The target is the UPF0122 protein DCR73_05530 from Bacillota: MDELEKKDRYNKLLFIYGNLLTENRLEKIESYFALDLSLSEIAEEDGVSRNAVHLSIKEAIKELEYYESKLHLLERRERIEKLLEDDKSIDEIKETLKKEIEYGI

The starting binder is a nanobody, numbered sequentially along its chain: QVQLVESGGGLVQAGGSLRLSCAASGISFSIAINAWYRQDPGKQRALVARIGRGGRTRYDDSVKGRFTISRDNAKNTVHLQMNSLKPEDTAVYYCNAYDIGRSQRYWGQGTQVTVSS

The predicted pose of the binder on its target:
């Protein structure tokens, strides 16, 4: 996964799961991946060390990926979005949605 | 679809105040990063103030202590309180909402702020 794809993925995970993060972690990871601020710029704005910012972002990434590994909400959202984009028949849509329900959520 | 509508601009004397407002449809500001930008003729839009999803605010150095960004999630609005206005604050001000999940920025139409000496 290249750097652009990682950024896109983390922003999508933040959209879905961001409110499960602490406010401090959420603000730092959003500043870095969504707003493209440097670790140094975030550290200066927040009055903390660059290492503290870096650690907070790493922990936020671990939390987001953990939630996705258990809940799969991004994966399911993307499958539904592709279904709507692909101009499928009503019968094809119904069959795909039945499979989504069978995942137990 | 997302639509942002600014209001509250106008002509004001130096030292005066204005309150800009931005109302949204098609996006909830509670899950977005909101900002106000300004544009001077012939220049790119420049950040004035930003408010994160968690409520942390950030300001351009030229407006710190004079401008305050705020968000009202219940009304789906964001505001810029502009105090102690100076002629150099004259610009078109744009409301911005950033959809984090899709990396998409949405813009309002802009509202003119003119500060006379």
């Amino acid at each position: 996964m290249d750097e652009l794809e990682k950024k896109d993925r983390y922003n999508k995970l933040l959209f879905i799961y961001g409110n499960l993060l602490t406010e401090n972690r959420l603000e730092k990871i959003e500043s870095y991946f969504a707003l493209d601020l440097s670790l140094s710029e975030i550290a200066e704005e927040d009055g903390v060390s660059r290492n503290a910012v870096h650690l907070s972002i790493k922990e936020a990434i671990k939390e987001l990926e953990y939630y996705e590994s258990k809940l799969h909400l991004l994966e399911r959202r993307e499958r539904i979005e592709k279904l709507l984009e692909d101009d499928k028949s009503i019968d094809e849509i119904k069959e795909t949605l039945k499979k989504e329900i069978e995942y137990g959520i | 679809q997302v639509q942002l509508v600014e209001s509250g601009g106008g002509l004001v004397q130096a030292g005066g105040s204005l309150r800009l407002s931005c109302a949204a449809s098609g996006i909830s500001f509670s899950i977005a990063i909101n900002a106000w930008y300004r544009q001077d003729p012939g220049k790119q839009r420049a950040l004035v103030a930003r408010i994160g999803r968690g409520g942390r605010t950030r300001y351009d150095d030229s407006v710190k202590g004079r401008f305050t960004i705020s968000r009202d999630n219940a009304k789906n609005t964001v505001h810029l309180q502009m105090n102690s206005l100076k002629p150099e604050d004259t610009a078109v001000y744009y409301c911005n909402a950033y959809d984090i999940g899709r990396s998409q920025r949405y813009w309002g139409q802009g509202t003119q702020v003119t500060v006379s000496s």

All structures and effects described here are computed predictions, and none has been checked by experiment.

Engineered into the starting design, which is the first reference, the CDR3 substitutions tyrosine 98 to leucine and arginine 102 to leucine leave predicted binding about the same. Neither design settles into a reliable position on the target, so no contacts can be compared. The reference stands.

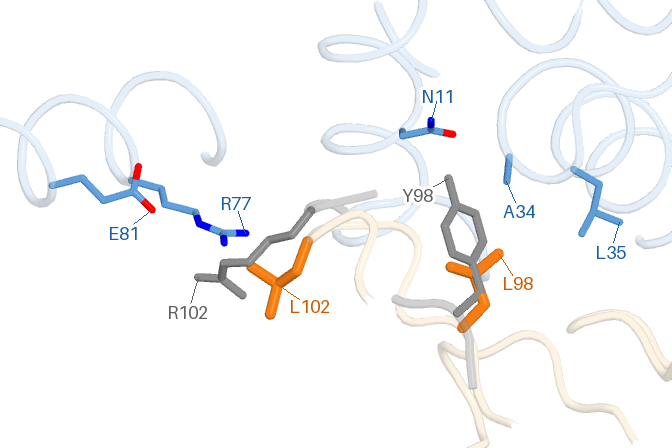
Tyrosine 98 to leucine and arginine 102 to leucine, with old side chains in gray, new ones in orange and target residues, including Asn11, Ala34, Leu35 and Arg77, in blue. Each close-up shows one of several predicted models, with close polar atoms joined by dashes; some don't hold up in repeat predictions, and the text doesn't count them.

The outcome of isoleucine 33 to glycine (CDR1), arginine 50 to alanine (CDR2), isoleucine 100 to valine and arginine 102 to valine (both CDR3) is a loss of predicted binding. Every side chain shrinks, but the pose remains uncertain and offers no structural explanation. The set is discarded.

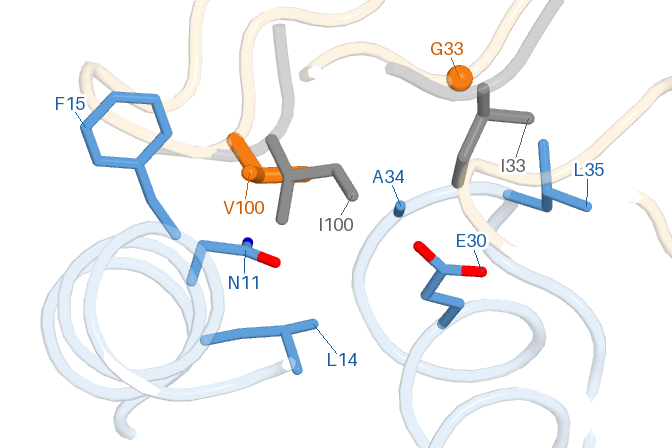
Isoleucine 100 to valine and isoleucine 33 to glycine, with target Asn11, Phe15, Glu30 and Leu35.

Round 3 tries isoleucine 100 to glutamine; modelled binding holds steady. The glutamine rests against target Asn11, whereas the isoleucine has no dependable placement. This contact brings no evident advantage, and isoleucine stays.

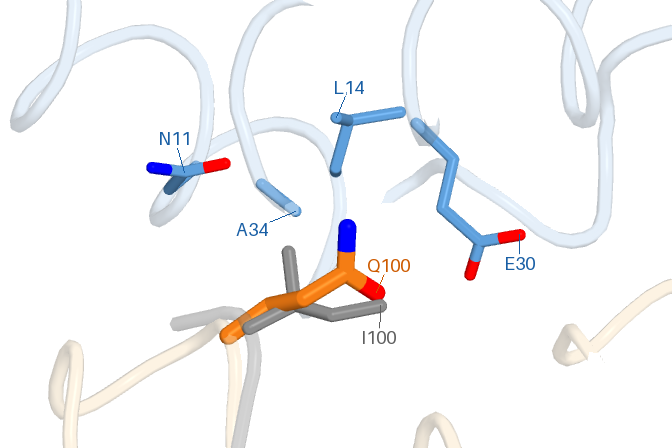
Isoleucine 100 to glutamine, with target Asn11, Leu14, Glu30 and Ala34.

Glycine 54 to threonine in CDR2, together with tyrosine 98 to valine, leaves the nanobody a stronger predicted binder. A defined pose appears, in which Thr54 hydrogen-bonds to target Glu23 and Val98 lies against target Ala34 and Leu35. A hydroxyl suits the carboxylate and a compact aliphatic group suits the nonpolar patch, although their contributions cannot be separated. This design becomes the reference.

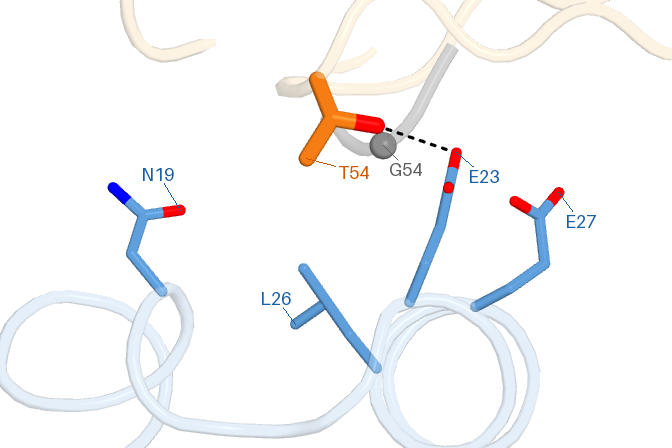
Glycine 54 to threonine, with target Asn19, Glu23, Leu26 and Glu27.

Adding isoleucine 100 to leucine should make binding much tighter. The isoleucine touches target Asn11 and Glu30; the leucine keeps Asn11 and exchanges the acid for Phe15. Moving the branch one carbon outward probably lets it reach this better hydrophobic partner.

The wider interface also rearranges. Binder Tyr37 hydrogen-bonds to the backbone of target Leu35, framework Leu47 meets target Leu37, and Arg50 hydrogen-bonds to target Ser31. Binder Ile33, Arg53 and Thr54 give up links to target Leu35, Glu30 and Glu23, respectively. Leu100 is carried forward.

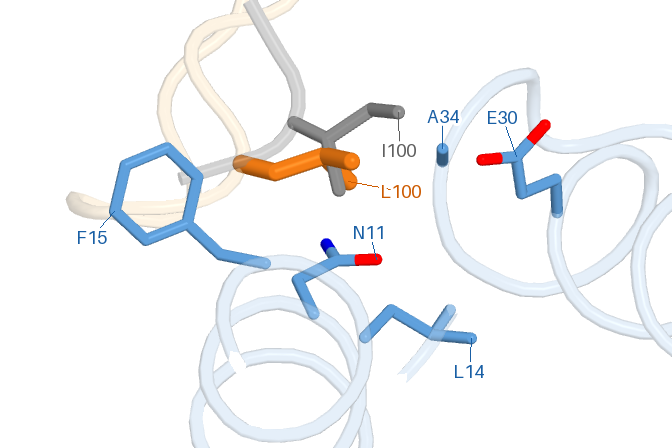
Isoleucine 100 to leucine, with target Asn11, Leu14, Phe15 and Glu30.

Introduced into this reference, arginine 105 to asparagine in CDR3 greatly loosens predicted binding. The arginine forms a salt bridge with target Asp36, lies along Leu35 and hydrogen-bonds to the backbone of Ala34 and Leu35. The shorter, neutral asparagine holds no lasting contact. The pose shifts, and the links gained in round 5 by binder Tyr37, Leu47 and Arg50 disappear. Arg105 is retained.

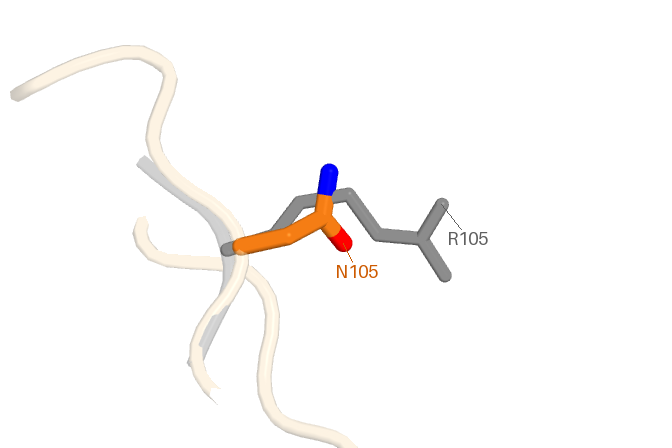
Arginine 105 to asparagine, with the earlier binder laid onto the new pose and no target residue near enough to draw.

The result of arginine 105 to glutamate is likewise a large predicted loss. Glutamate cannot donate the arginine's hydrogen bonds or pair with target Asp36, and the pose again moves. Since a neutral replacement also fares badly, losing the arginine's reach and bonding probably matters more than any added repulsion. The reference is unchanged.

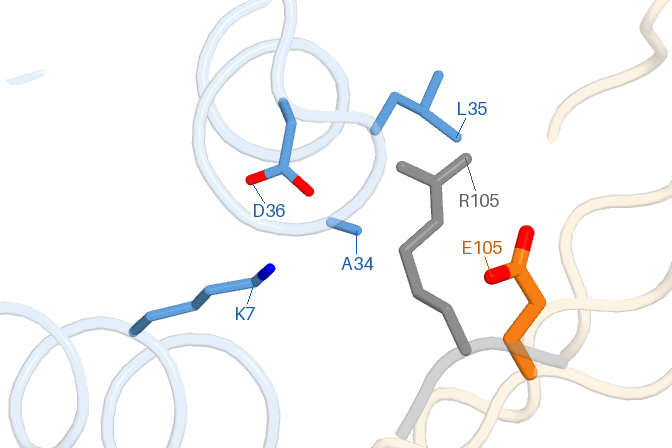
Arginine 105 to glutamate, with target Lys7, Ala34, Leu35 and Asp36.

Round 8 combines isoleucine 33 to serine, arginine 56 to proline, tyrosine 59 to arginine and asparagine 96 to leucine; modelled binding drops. Ser33 adds a hydrogen bond to target Glu30, but Pro56 forfeits the CDR2 arginine's salt bridges to target Glu23 and Glu27. Binder positions 59 and 96 only graze the target before and after. The lost charge pairing is a plausible, though not isolated, cause, and nothing is kept.

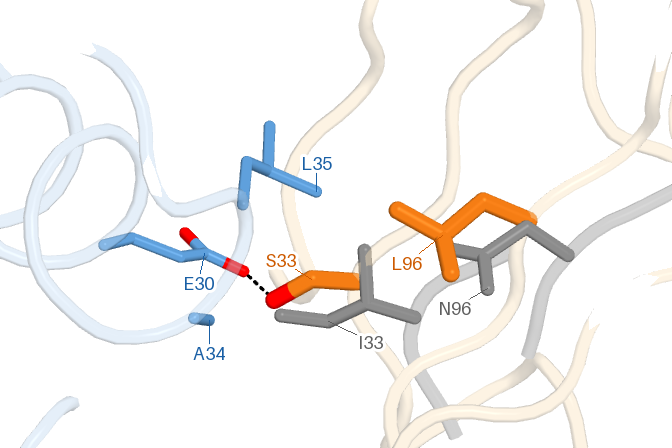
Isoleucine 33 to serine and asparagine 96 to leucine, with target Glu30, Ala34 and Leu35.

Arginine 50 to phenylalanine makes the nanobody a much weaker predicted binder. The ring preserves contact with target Leu35 but cannot reproduce the hydrogen bond to Ser31 or the salt bridge to Glu45. Binder Asp61 also comes close to the like-charged target Glu44. The site appears to need a polar, positive tip as well as nonpolar bulk, and Arg50 stays.

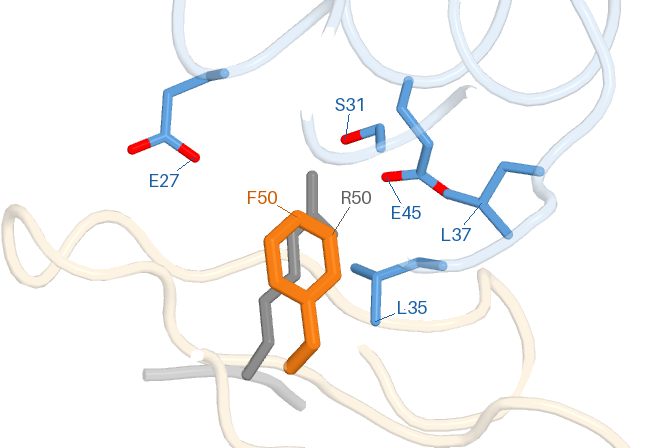
Arginine 50 to phenylalanine, with target Ser31, Leu35 and Glu45.

Adding isoleucine 33 to glutamine, threonine 54 to asparagine, arginine 58 to serine and arginine 102 to tyrosine should make binding far weaker. The variant has no reliable pose and is dropped. In the reference, CDR2 Arg58 forms salt bridges with target Glu27 and Asp46, which serine cannot replace, but any of the substitutions could contribute.

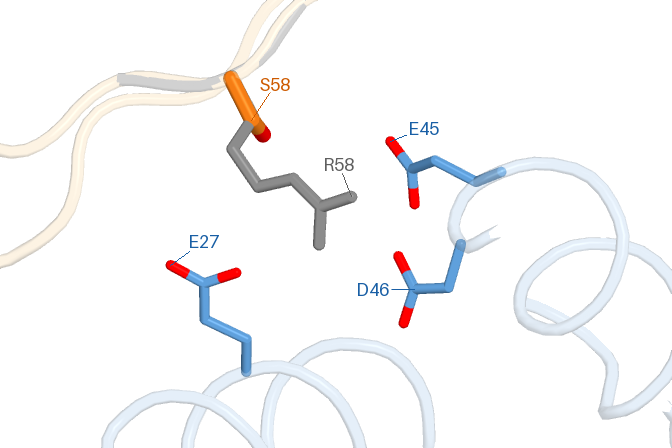
Arginine 58 to serine, with the variant laid onto the earlier pose beside target Glu27, Glu45 and Asp46.

Built into the reference, leucine 100 to isoleucine and arginine 102 to tyrosine sharply loosen predicted binding. Binder residue 100 leaves target Asn11 and Phe15 for Glu30, and the wider rearrangement of round 5 reverses, which points to the leucine's shape. Tyr102 removes a like-charge approach to target Arg77 but finds no steady partner, and may share responsibility. Neither is adopted.

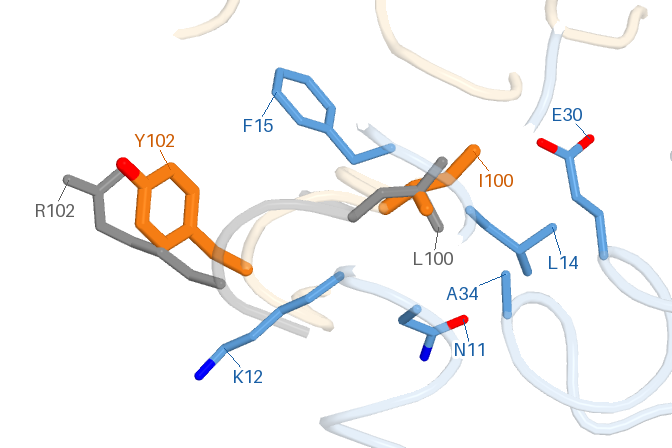
Leucine 100 to isoleucine and arginine 102 to tyrosine, with target Asn11, Lys12, Phe15 and Glu30.

The outcome of serine 30 to lysine, isoleucine 33 to valine, arginine 53 to isoleucine and glycine 101 to serine is a gain in predicted binding. In CDR2, Ile53 trades the arginine's hydrogen bonds to the target backbone for packing against Leu14, Leu26 and Glu30, a largely nonpolar surface suited to an aliphatic side chain. Its own backbone hydrogen-bonds to that glutamate.

Binder Val33 extends its contact from target Glu30 to Ala34 and Leu35. In CDR3, Ser101 keeps a hydrogen bond to target Arg77 and also touches Phe15, while CDR1 position 30 remains unengaged. Binder Thr54 regains target Glu23 as Arg56 loses its salt bridge there. No substitution can be credited alone, and the whole set enters the reference.

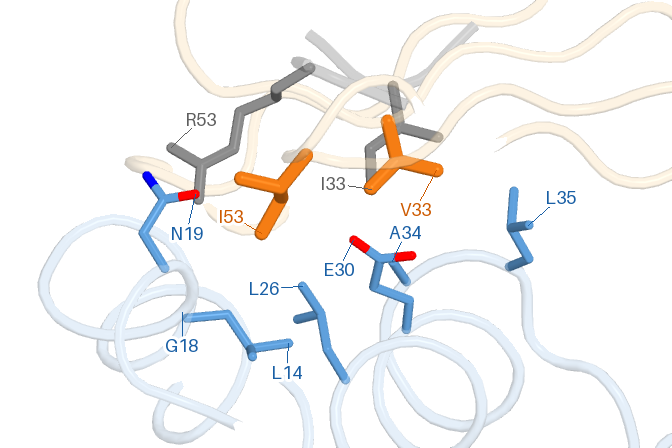
Arginine 53 to isoleucine and isoleucine 33 to valine, with target Leu14, Leu26, Glu30, Ala34 and Leu35.

Round 13 tries alanine 35 to isoleucine, glycine 52 to histidine, valine 98 to tyrosine and leucine 100 to aspartate; modelled binding falls steeply. No dependable pose remains. Aspartate puts a charge where leucine meets target Phe15, and the other substitutions add bulk close to the target, so both desolvation and crowding are possible causes. The set is rejected.

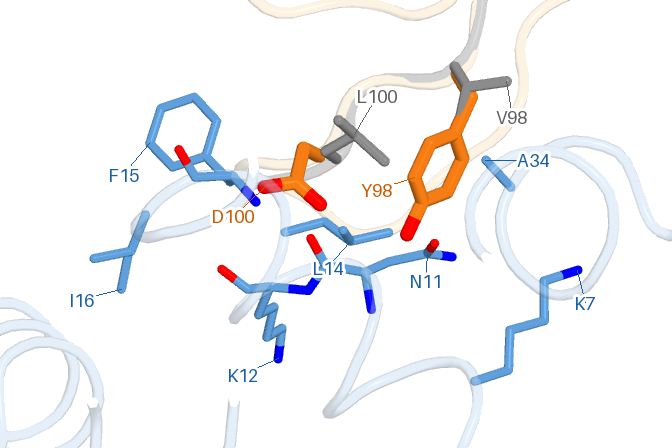
Leucine 100 to aspartate and valine 98 to tyrosine, with the variant laid onto the earlier pose beside target Asn11, Phe15 and Ala34.

Arginine 102 to asparagine leaves a far weaker predicted binder. The arginine only brushes target Asp8 and Lys12, and the asparagine still brushes Asp8, so direct contacts do not explain the size of the effect. Neighboring binder Ser103 loses its packing against target Asp8 and Asn11, which may indicate a subtle change in the loop. Arg102 remains.

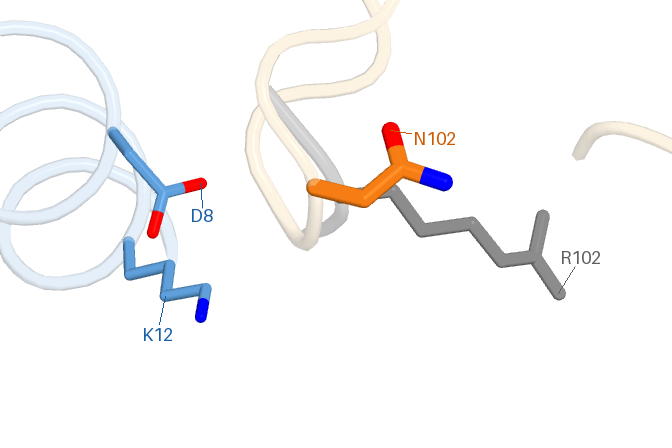
Arginine 102 to asparagine, with target Asp8 and Lys12.

Adding glycine 52 to asparagine, threonine 54 to glutamate, arginine 58 to proline and arginine 105 to serine is expected to weaken binding greatly. Asn52 makes only glancing contact, and Glu54 exchanges the hydrogen bond to target Glu23 for contact with Leu26. Pro58 and Ser105 lose the salt bridges to target Glu27, Asp46 and Asp36. Removing positive charge and adding negative charge probably suits this acidic face poorly, and the reference stands.

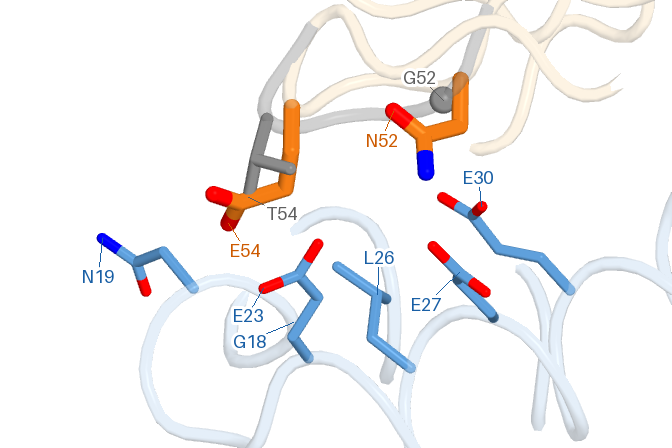
Threonine 54 to glutamate and glycine 52 to asparagine, with target Glu23, Leu26, Glu27 and Glu30.

Placed in the reference, glycine 52 to histidine, threonine 54 to lysine, serine 103 to glutamine and arginine 105 to histidine markedly loosen predicted binding. His52 gains a hydrogen bond to target Glu30, Lys54 bonds to the backbone of target Asn19 and Leu21, and Gln103 bonds to target Asp8 in place of Lys7 and Asn11. His105 still touches target Leu35 but loses the backbone hydrogen bond and the salt bridge to Asp36. The new bonds evidently do not compensate, consistent with the other replacements of Arg105, and the variant is set aside.

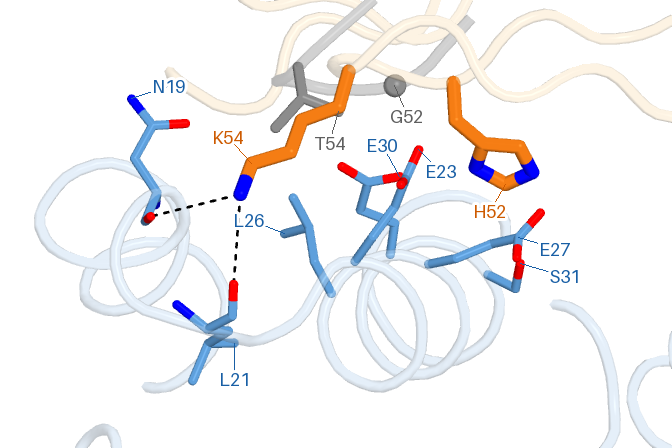
Threonine 54 to lysine and glycine 52 to histidine, with target Asn19, Leu21, Glu23 and Glu30.

The best design is that of round 12, which has a confidently modelled interface and is predicted to bind far better than the start: QVQLVESGGGLVQAGGSLRLSCAASGISFKIAVNAWYRQDPGKQRALVARIGITGRTRYDDSVKGRFTISRDNAKNTVHLQMNSLKPEDTAVYYCNAVDLSRSQRYWGQGTQVTVSS

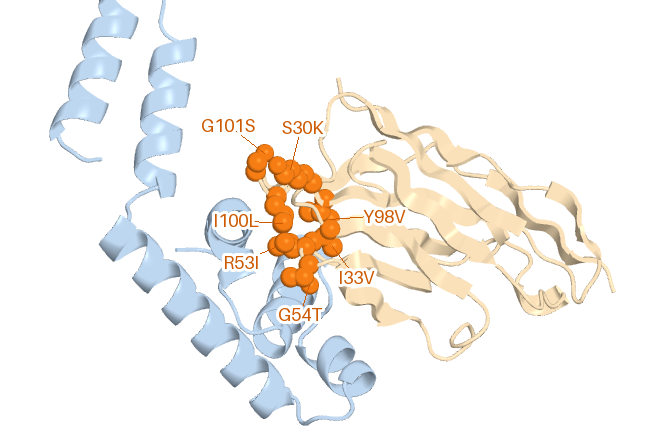
The final complex, with the target in pale blue, the binder in pale orange and side chains that differ from the start as orange spheres.

For this target, the predictions favor aliphatic side chains on the nonpolar patches and arginines at the surrounding acids. Binder Leu100 against target Phe15 has the clearest support among the hydrophobic positions. Ile53 against target Leu14 and Leu26, and Val33 and Val98 against target Ala34, are supported only in combination with other substitutions. Binder Ile31 and Leu47 add contact with target Phe15 and Leu37.

Single substitutions favor keeping binder Arg105 at target Asp36, Arg50 at target Ser31 and Glu45, and Arg102 despite its sparse contacts. Less direct evidence supports Arg56 and Arg58 near target Glu27 and Asp46, and small hydroxyl side chains at binder positions 54, 101 and 103 for hydrogen bonds to target Glu23, Arg77 and Asn11. The predictions disfavor replacing these arginines, placing isoleucine or an acid at binder position 100, and accepting new hydrogen bonds at the cost of established salt bridges.